Minibinder variants against chemotaxis protein CheW

Target, CheW from Betaproteobacteria: MSNVNEQLAKAMESDSASHQYLTFQVHGQKLAVEILRIKEIIEFGRITVVPMMQQCISGVINLRGSVVPVVDLSARFGQGKTTINRRTCIVILESQMAEETQVVGFMVDAVNAVVDIGAEFIAPPPQFGAGVKTDFLRGIGKVDDEFVLVLNVERLLDFDIPTDLEEAAAAAVA

Starting binder: SKYLKKLANNPALSEMFKKHYKKFKKAYEKVKKEFGDNLTPEEYERMMKKFYLIVLRDFLESQIDKIN

This is the structural model for those sequences.
């Protein structure tokens, strides 16, 4: 039995406006996230190191008075720290955590472009061979005969957050 | 609308929207014409989502140009 709510949900999923992605580079791999999650992209700059954080957390930045934690995606993938260069930037995005919106930064090697990737062009993630842990992927997209790894942001941020992160953030703003 | 809130609550995006208001007003009218009149609340949110994506995409592309 098909109901109107189910049909509406499918129509919302097929809306082409939700098929836009930012593409970027991490450790030689082309990745993508939905642009609806993104607030802005900033150049790499001073990061305040915070003790006792997981090694994939580079530290915090002050973004217009707000404290934003920065995740080194290369380190999160187990591929070592990002080598800083002129194209290194931080992608500022939102995620949902405990019913609250959190703002985090992803440190990446370079940003590429905003592209459209229709849902029909995103295959399920492979069990192996992607070079990135399958848990971190929503799928593999195809754009202009190139493949991109579509990230699962919530899984990327699913790690033990230091119990004193709020204290560290407050100290960094002071 | 939650997408108007997203626009208002992003200072960088809001500044860009204000700076180029006439361009984005034209974009809004085009999107509104596509959806027509007498929208259900769900249709209104889809319309505002599409408009928000136009503004956001333009903003991000401008940031990519500055970085490159």
């Amino acid at each position: 039995m098909s109901n109107v709510n189910e049909q509406l949900a499918k129509a919302m999923e097929s809306d082409s406006a939700s098929h836009q992605y930012l593409t970027f580079q991490v450790h030689g791999q082309k990745l993508a996230v939905e642009i609806l999650r993104i607030k802005e992209i900033i150049e790499f700059g001073r990061i305040t190191v915070v003790p006792m954080m997981q090694q994939c957390i580079s530290g915090v930045i002050n973004l217009r008075g707000s404290v934003v934690p920065v995740v080194d995606l290369s380190a999160r993938f187990g591929q070592g720290k990002t080598t800083i260069n002129r194209r290194t930037c931080i992608v500022i995005l939102e995620s949902q955590m405990a019913e609250e919106t959190q703002v985090v930064g992803f440190m990446v090697d370079a940003v590429n472009a905003v592209v459209d990737i229709g849902a029909e062009f995103i295959a399920p993630p492979p069990q192996f061979g992607a070079g990135v842990k399958t848990d971190f992927l929503r799928g593999i997209g195809k754009v202009d005969d190139e493949f991109v790894l579509v990230l699962n942001v919530e899984r990327l941020l699913d790690f033990d957050i230091p119990t004193d992160l709020e204290e560290a953030a407050a100290a960094a703003v002071a | 609308s939650k997408y108007l809130k997203k626009l208002a609550n992003n200072p960088a995006l809001s500044e860009m929207f204000k700076k180029h208001y006439k361009k984005f007003k034209k974009a809004y009218e085009k999107v509104k014409k596509e959806f027509g009149d007498n929208l259900t609340p769900e249709e209104y949110e889809r319309m505002m989502k599409k408009f928000y994506l136009i503004v956001l995409r333009d903003f991000l592309e401008s940031q990519i140009d500055k970085i490159n």

All structures and effects were computed by comparing predicted complexes, and none was measured.

1. The variant p.Leu53Val + p.Arg57Pro gave a large predicted loss of binding against the starting design. In binder helix 3, Leu53 had rested on target Ile35 and Leu36, while Arg57 had hydrogen-bonded to target Gln20 and the Val114 backbone and formed a salt bridge with Asp116. The variant could not be placed reliably. Proline cannot make those bonds and probably distorted the helix, though the shorter valine may have contributed.

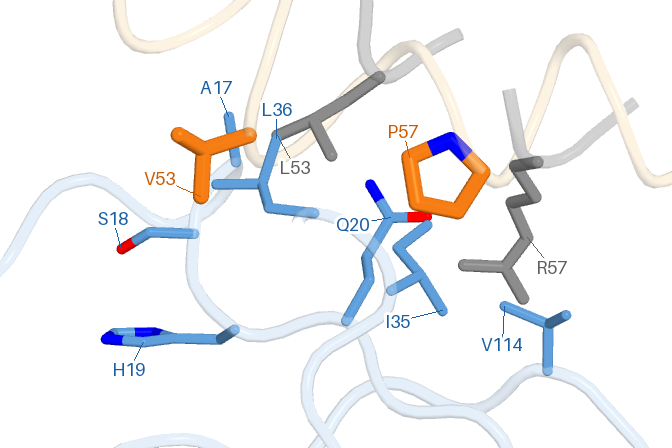
Mutations p.Leu53Val + p.Arg57Pro on the earlier pose near target Gln20, Ile35, Leu36 and Val114, with old side chains gray, new ones orange and target residues blue. The close-ups each come from a single predicted structure, whose polar contacts are dashed; only those that persist from model to model count as bonds in the text.

2. With p.Lys49Met + p.Leu56Tyr, the design was far less likely to bind, by the model. In binder helix 3, Lys49 had only grazed target Leu36, and Leu56 had lain against target Ile35. No dependable binding mode emerged. A rigid aromatic ring may have fitted poorly beside Ile35, but the mutations were not tested separately.

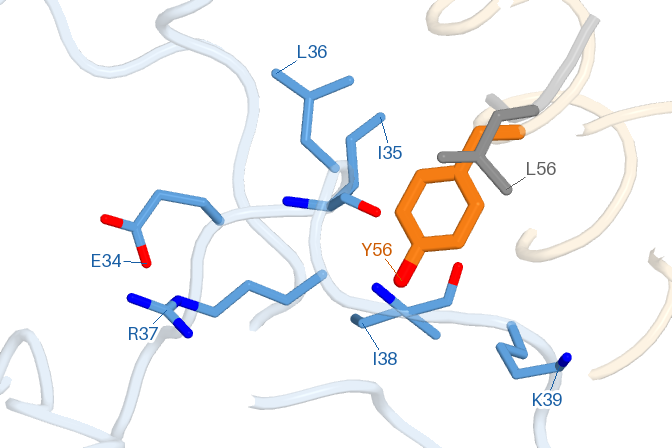
Mutation p.Leu56Tyr on the earlier pose, beside target Ile35, Leu36 and Ile38.

3. The mutation p.Asp65Glu was predicted to boost binding, and this variant became the working design. Neither side chain at this helix 3 position kept steady contact with the target, and binder Arg57 lost its packing against target Gln20, so contacts did not explain the gain. Glutamate's greater helix propensity may have steadied the binding helix.

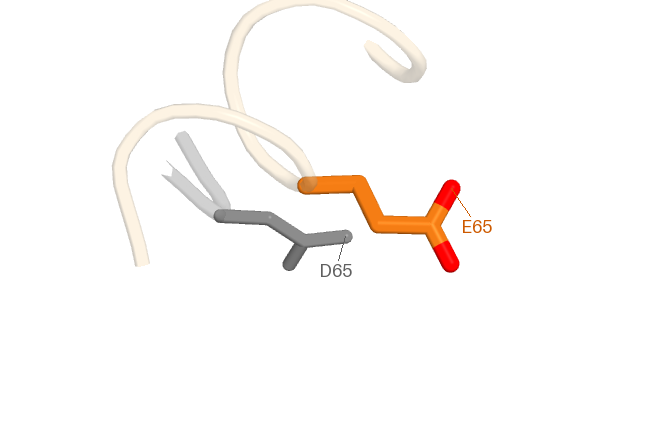
Mutation p.Asp65Glu, with no target residue near enough to draw.

4. A large predicted loss followed p.Pro11Asp. Pro11, in binder helix 2, had leaned on target Arg64, whereas aspartate found no lasting partner. The binder shifted, losing the salt bridge from its Lys6 to target Glu94, the hydrogen bond from its Asn10 to the target Lys39 backbone, and the contact of its Leu60 with target Glu40. Proline's rigidity may have held this region in register.

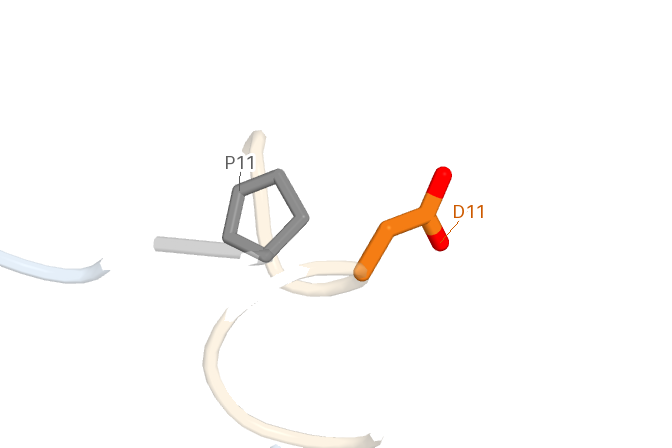
Mutation p.Pro11Asp, with the old binder overlaid on the new pose and no target residue in drawing range.

5. The mutation p.Gln63Leu was expected to reduce affinity sharply. Gln63, in binder helix 3, had sat against target Glu40 and Ile41 and hydrogen-bonded to the Ile41 backbone. With leucine, the binder's placement became uncertain. Leucine has similar bulk but no side-chain amide, suggesting that the polar link to this target strand mattered.

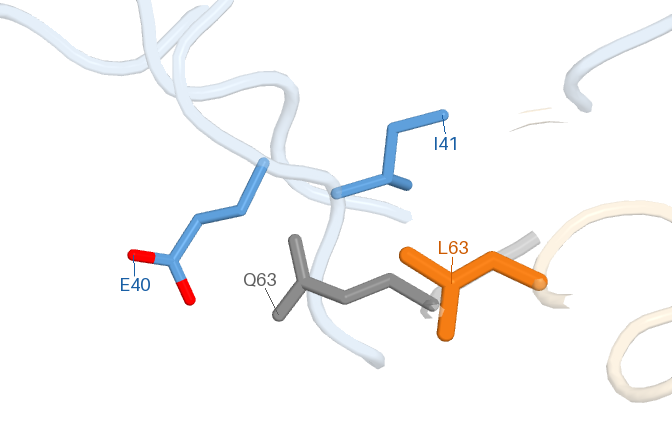
Mutation p.Gln63Leu beside target Glu40 and Ile41.

6. Together, p.Asp58Asn + p.Glu61Tyr were predicted to diminish binding greatly. In binder helix 3, Asp58 had lacked a steady target partner, while Glu61 had touched target Val114. The model found no convincing complex. A bulky ring near Val114 or the removal of negative charge could have been responsible.

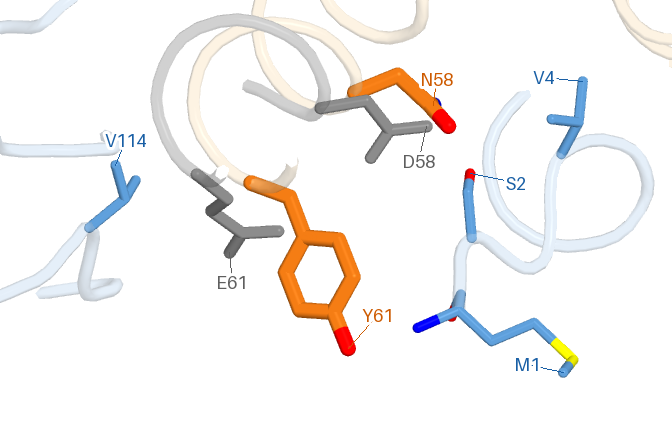
Mutations p.Asp58Asn + p.Glu61Tyr on the earlier pose, with target Met1, Ser2, Val4 and Val114.

7. The variant p.Ile64Lys was much less likely to bind, by the model. Ile64, in binder helix 3, had nestled among target Leu22, Ile41, Val111, Asn112 and Ala113. The lysine variant had no reliable position on the target, probably because burying a charge in this largely nonpolar patch was costly.

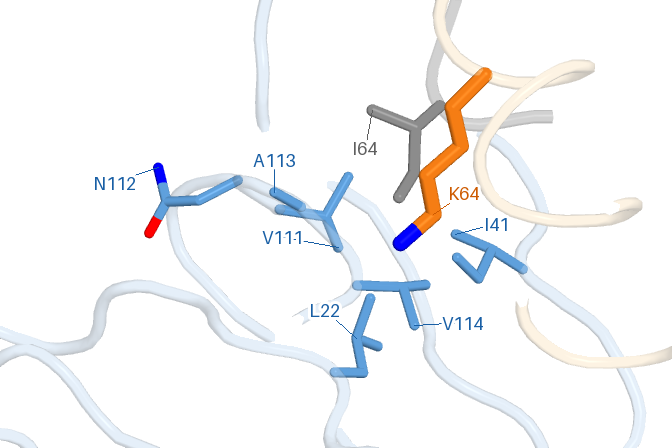
Mutation p.Ile64Lys on the earlier pose, among target Leu22, Ile41, Val111 and Ala113.

8. Predicted binding was essentially unchanged by p.Ala12Ser + p.Arg46Met, and neither mutation was kept. In binder helix 2, serine gave up Ala12's faint contact with target Glu40 and Arg64. In helix 3, methionine lay against target Asp15 as arginine had, suggesting that this contact did not require a positive charge.

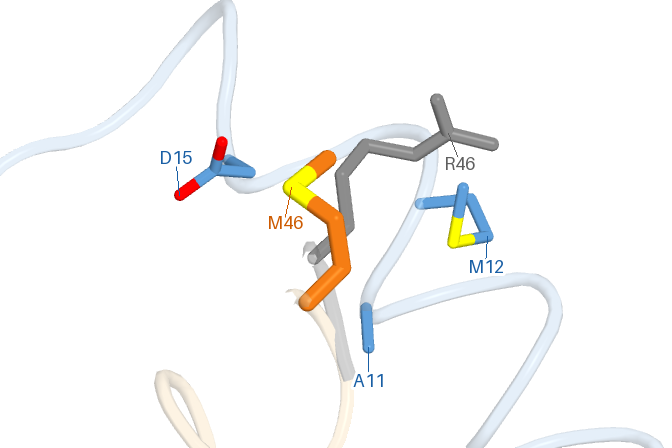
Mutation p.Arg46Met beside target Ala11, Met12 and Asp15.

9. The pair p.Met16Phe + p.Arg46His was expected to enhance affinity and joined p.Asp65Glu in the working design. Position 16, in binder helix 2, had no steady target contact before or after. Binder residue 46 switched from Asp15 to Met12 on a target helix. The histidine ring may have suited that nonpolar side chain, or phenylalanine may have firmed the binder's own fold; neither effect was isolated.

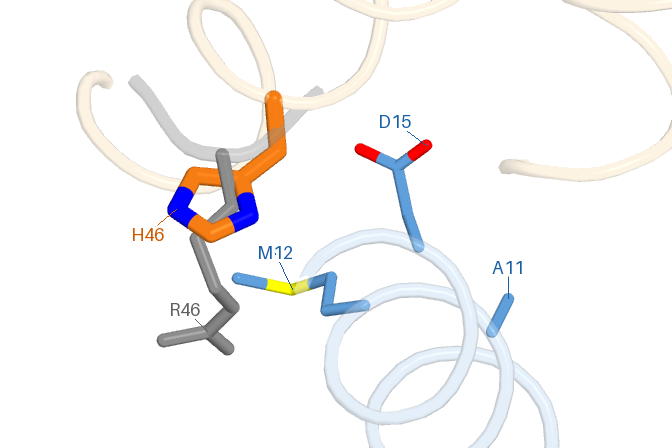
Mutation p.Arg46His beside target Ala11, Met12 and Asp15.

10. For p.Phe59Asn + p.Glu61Trp, the predicted loss was large. In binder helix 3, Phe59 had covered target Glu40, and Glu61 had met target Val114. No trustworthy complex remained. Losing the phenyl surface was one plausible cause. An aromatic residue at position 61 was another, as in variant 6, though both variants carried a second mutation.

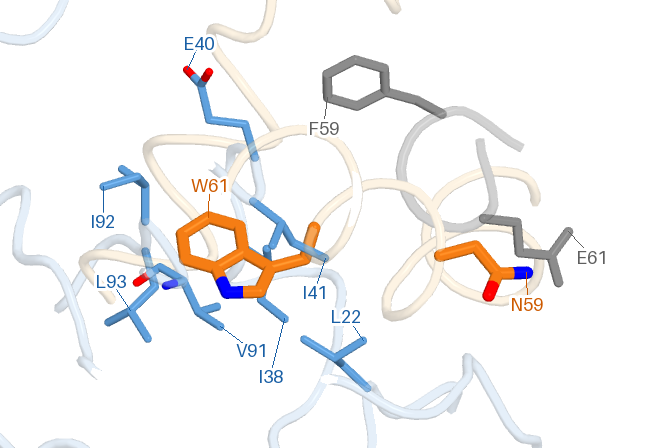
Mutations p.Phe59Asn + p.Glu61Trp on the earlier pose, near target Leu22, Ile38, Glu40 and Ile41.

11. The charge reversal p.Lys49Glu left expected affinity about level and was not carried forward. Either side chain at this helix 3 position only brushed target Asp15 and Leu36, which may explain the tolerance. Binder His46 gained a hydrogen bond to the target Met12 backbone, and binder Lys50 came against target Asp15, without evident benefit.

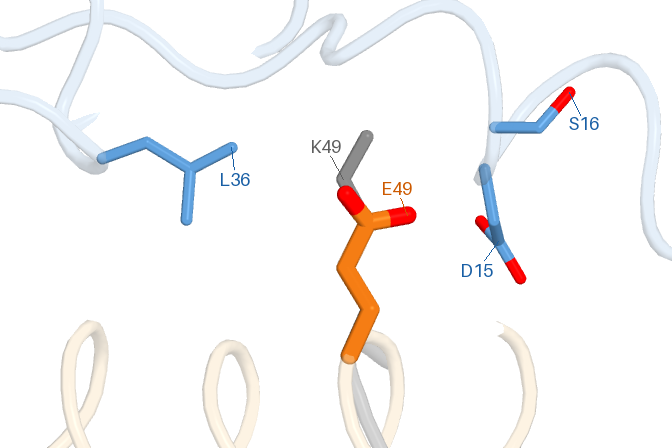
Mutation p.Lys49Glu near target Asp15, Ser16 and Leu36.

12. With p.Asn68Ala, the binder was about as likely to bind, by the model, and the working design stood. The binder's terminal loop residue lost its marginal contact with target Arg87, Val111 and Asn112, which had apparently contributed little.

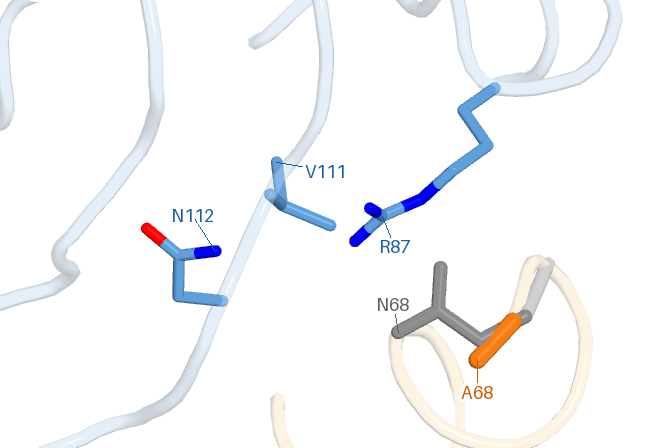
Mutation p.Asn68Ala near target Arg87, Val111 and Asn112.

13. Neither a clear predicted gain nor a loss came from p.Leu56Lys, so leucine stayed. In binder helix 3, lysine preserved the contact with target Ile35 and added hydrogen bonds to the backbones of target Ile35, Leu36 and Ile38. Its flexible hydrocarbon stem probably stood in for leucine, while the new bonds may only have repaid the cost of stripping water from its charged tip.

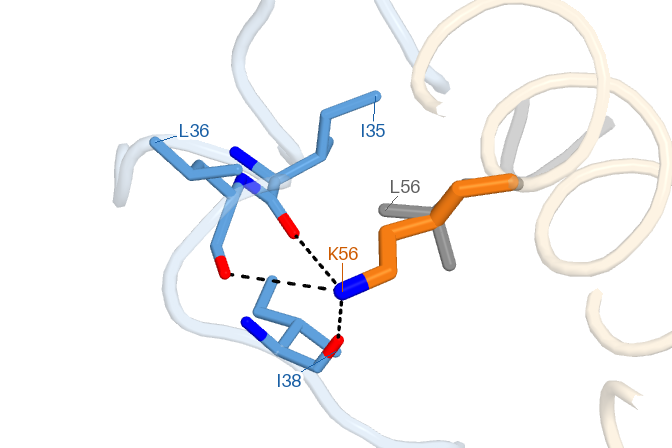
Mutation p.Leu56Lys beside target Ile35, Leu36 and Ile38.

14. The variant p.Arg57Gln + p.Ile67Pro was predicted to diminish binding severely. In binder helix 3, Arg57 had engaged target Gln20, Val114 and Asp116, and Ile67 had rested on target Ile41. The variant's docking was unresolved. Glutamine cannot form the salt bridge, and proline may have frayed the helix end; either could have accounted for the result.

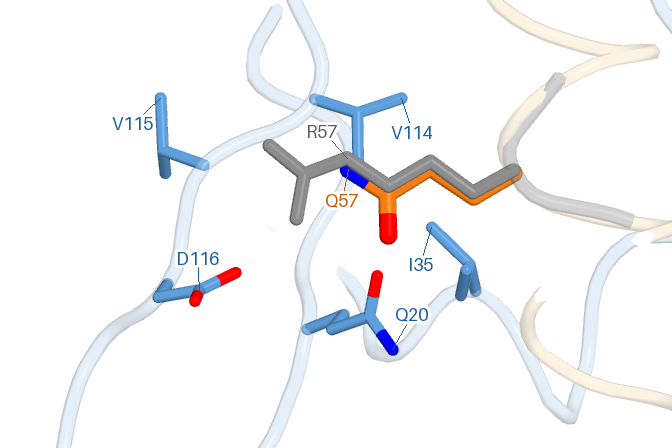
Mutation p.Arg57Gln on the earlier pose, near target Gln20, Val114 and Asp116.

15. The combination p.Asn10Ser + p.Arg57Tyr was expected to reduce affinity greatly. Binder loop residue Asn10 had hydrogen-bonded to the target Lys39 backbone, and binder Arg57 had linked target Gln20, Val114 and Asp116. The model could not seat the variant with confidence. Serine may have been too short, and tyrosine lacks arginine's charge. Every replacement of Arg57 accompanied a large predicted loss, but none was tested alone.

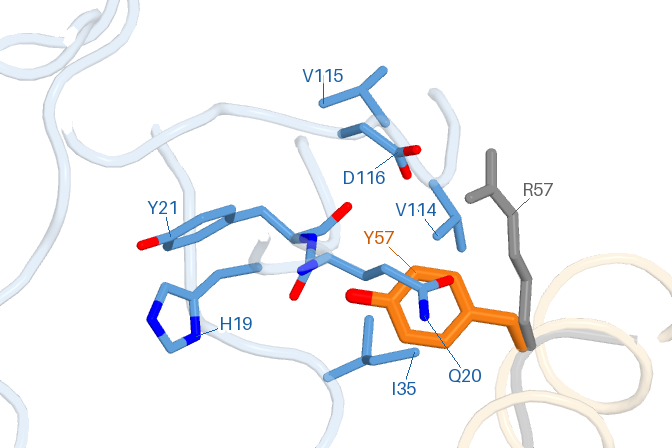
Mutation p.Arg57Tyr on the earlier pose, near target Gln20, Val114 and Asp116.

The best design overall was variant 9, carrying p.Met16Phe + p.Arg46His + p.Asp65Glu, with a confidently modelled interface and a large predicted gain over the start.

Final binder: SKYLKKLANNPALSEFFKKHYKKFKKAYEKVKKEFGDNLTPEEYEHMMKKFYLIVLRDFLESQIEKIN

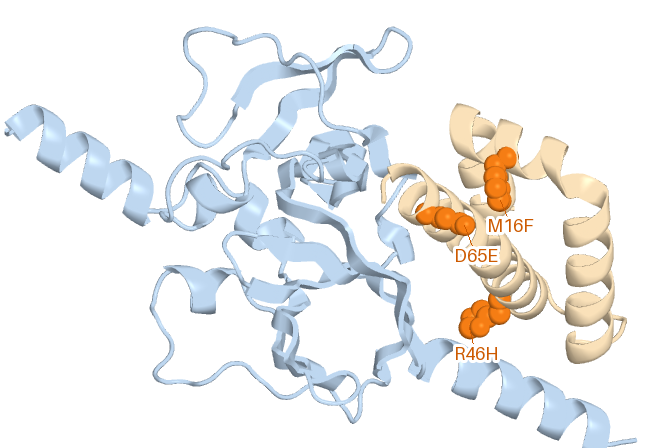
The final complex, with the target pale blue, the binder pale orange and binder side chains Phe16, His46 and Glu65 as orange spheres.

The predictions favored an interface carried by binder helix 3, with nonpolar Leu53, Leu60, Ile64 and Ile67 over the target surface around Leu22, Ile35, Leu36 and Ile41. Of these, only Ile64 was tested alone. Polar partners appeared to matter alongside them: binder Gln63 for the target Ile41 backbone, and probably binder Arg57 for target Gln20, Val114 and Asp116. In the binder, the model also favored Pro11, Glu65 and the pairing of Phe16 with His46, while accepting leucine or lysine at 56, either charge at 49 and alanine at 68. It disfavored aspartate at 11, leucine at 63 and lysine at 64. On the weaker evidence of paired mutations, it also argued against proline in helix 3, aromatic rings at 56 or 61, and the loss of Phe59.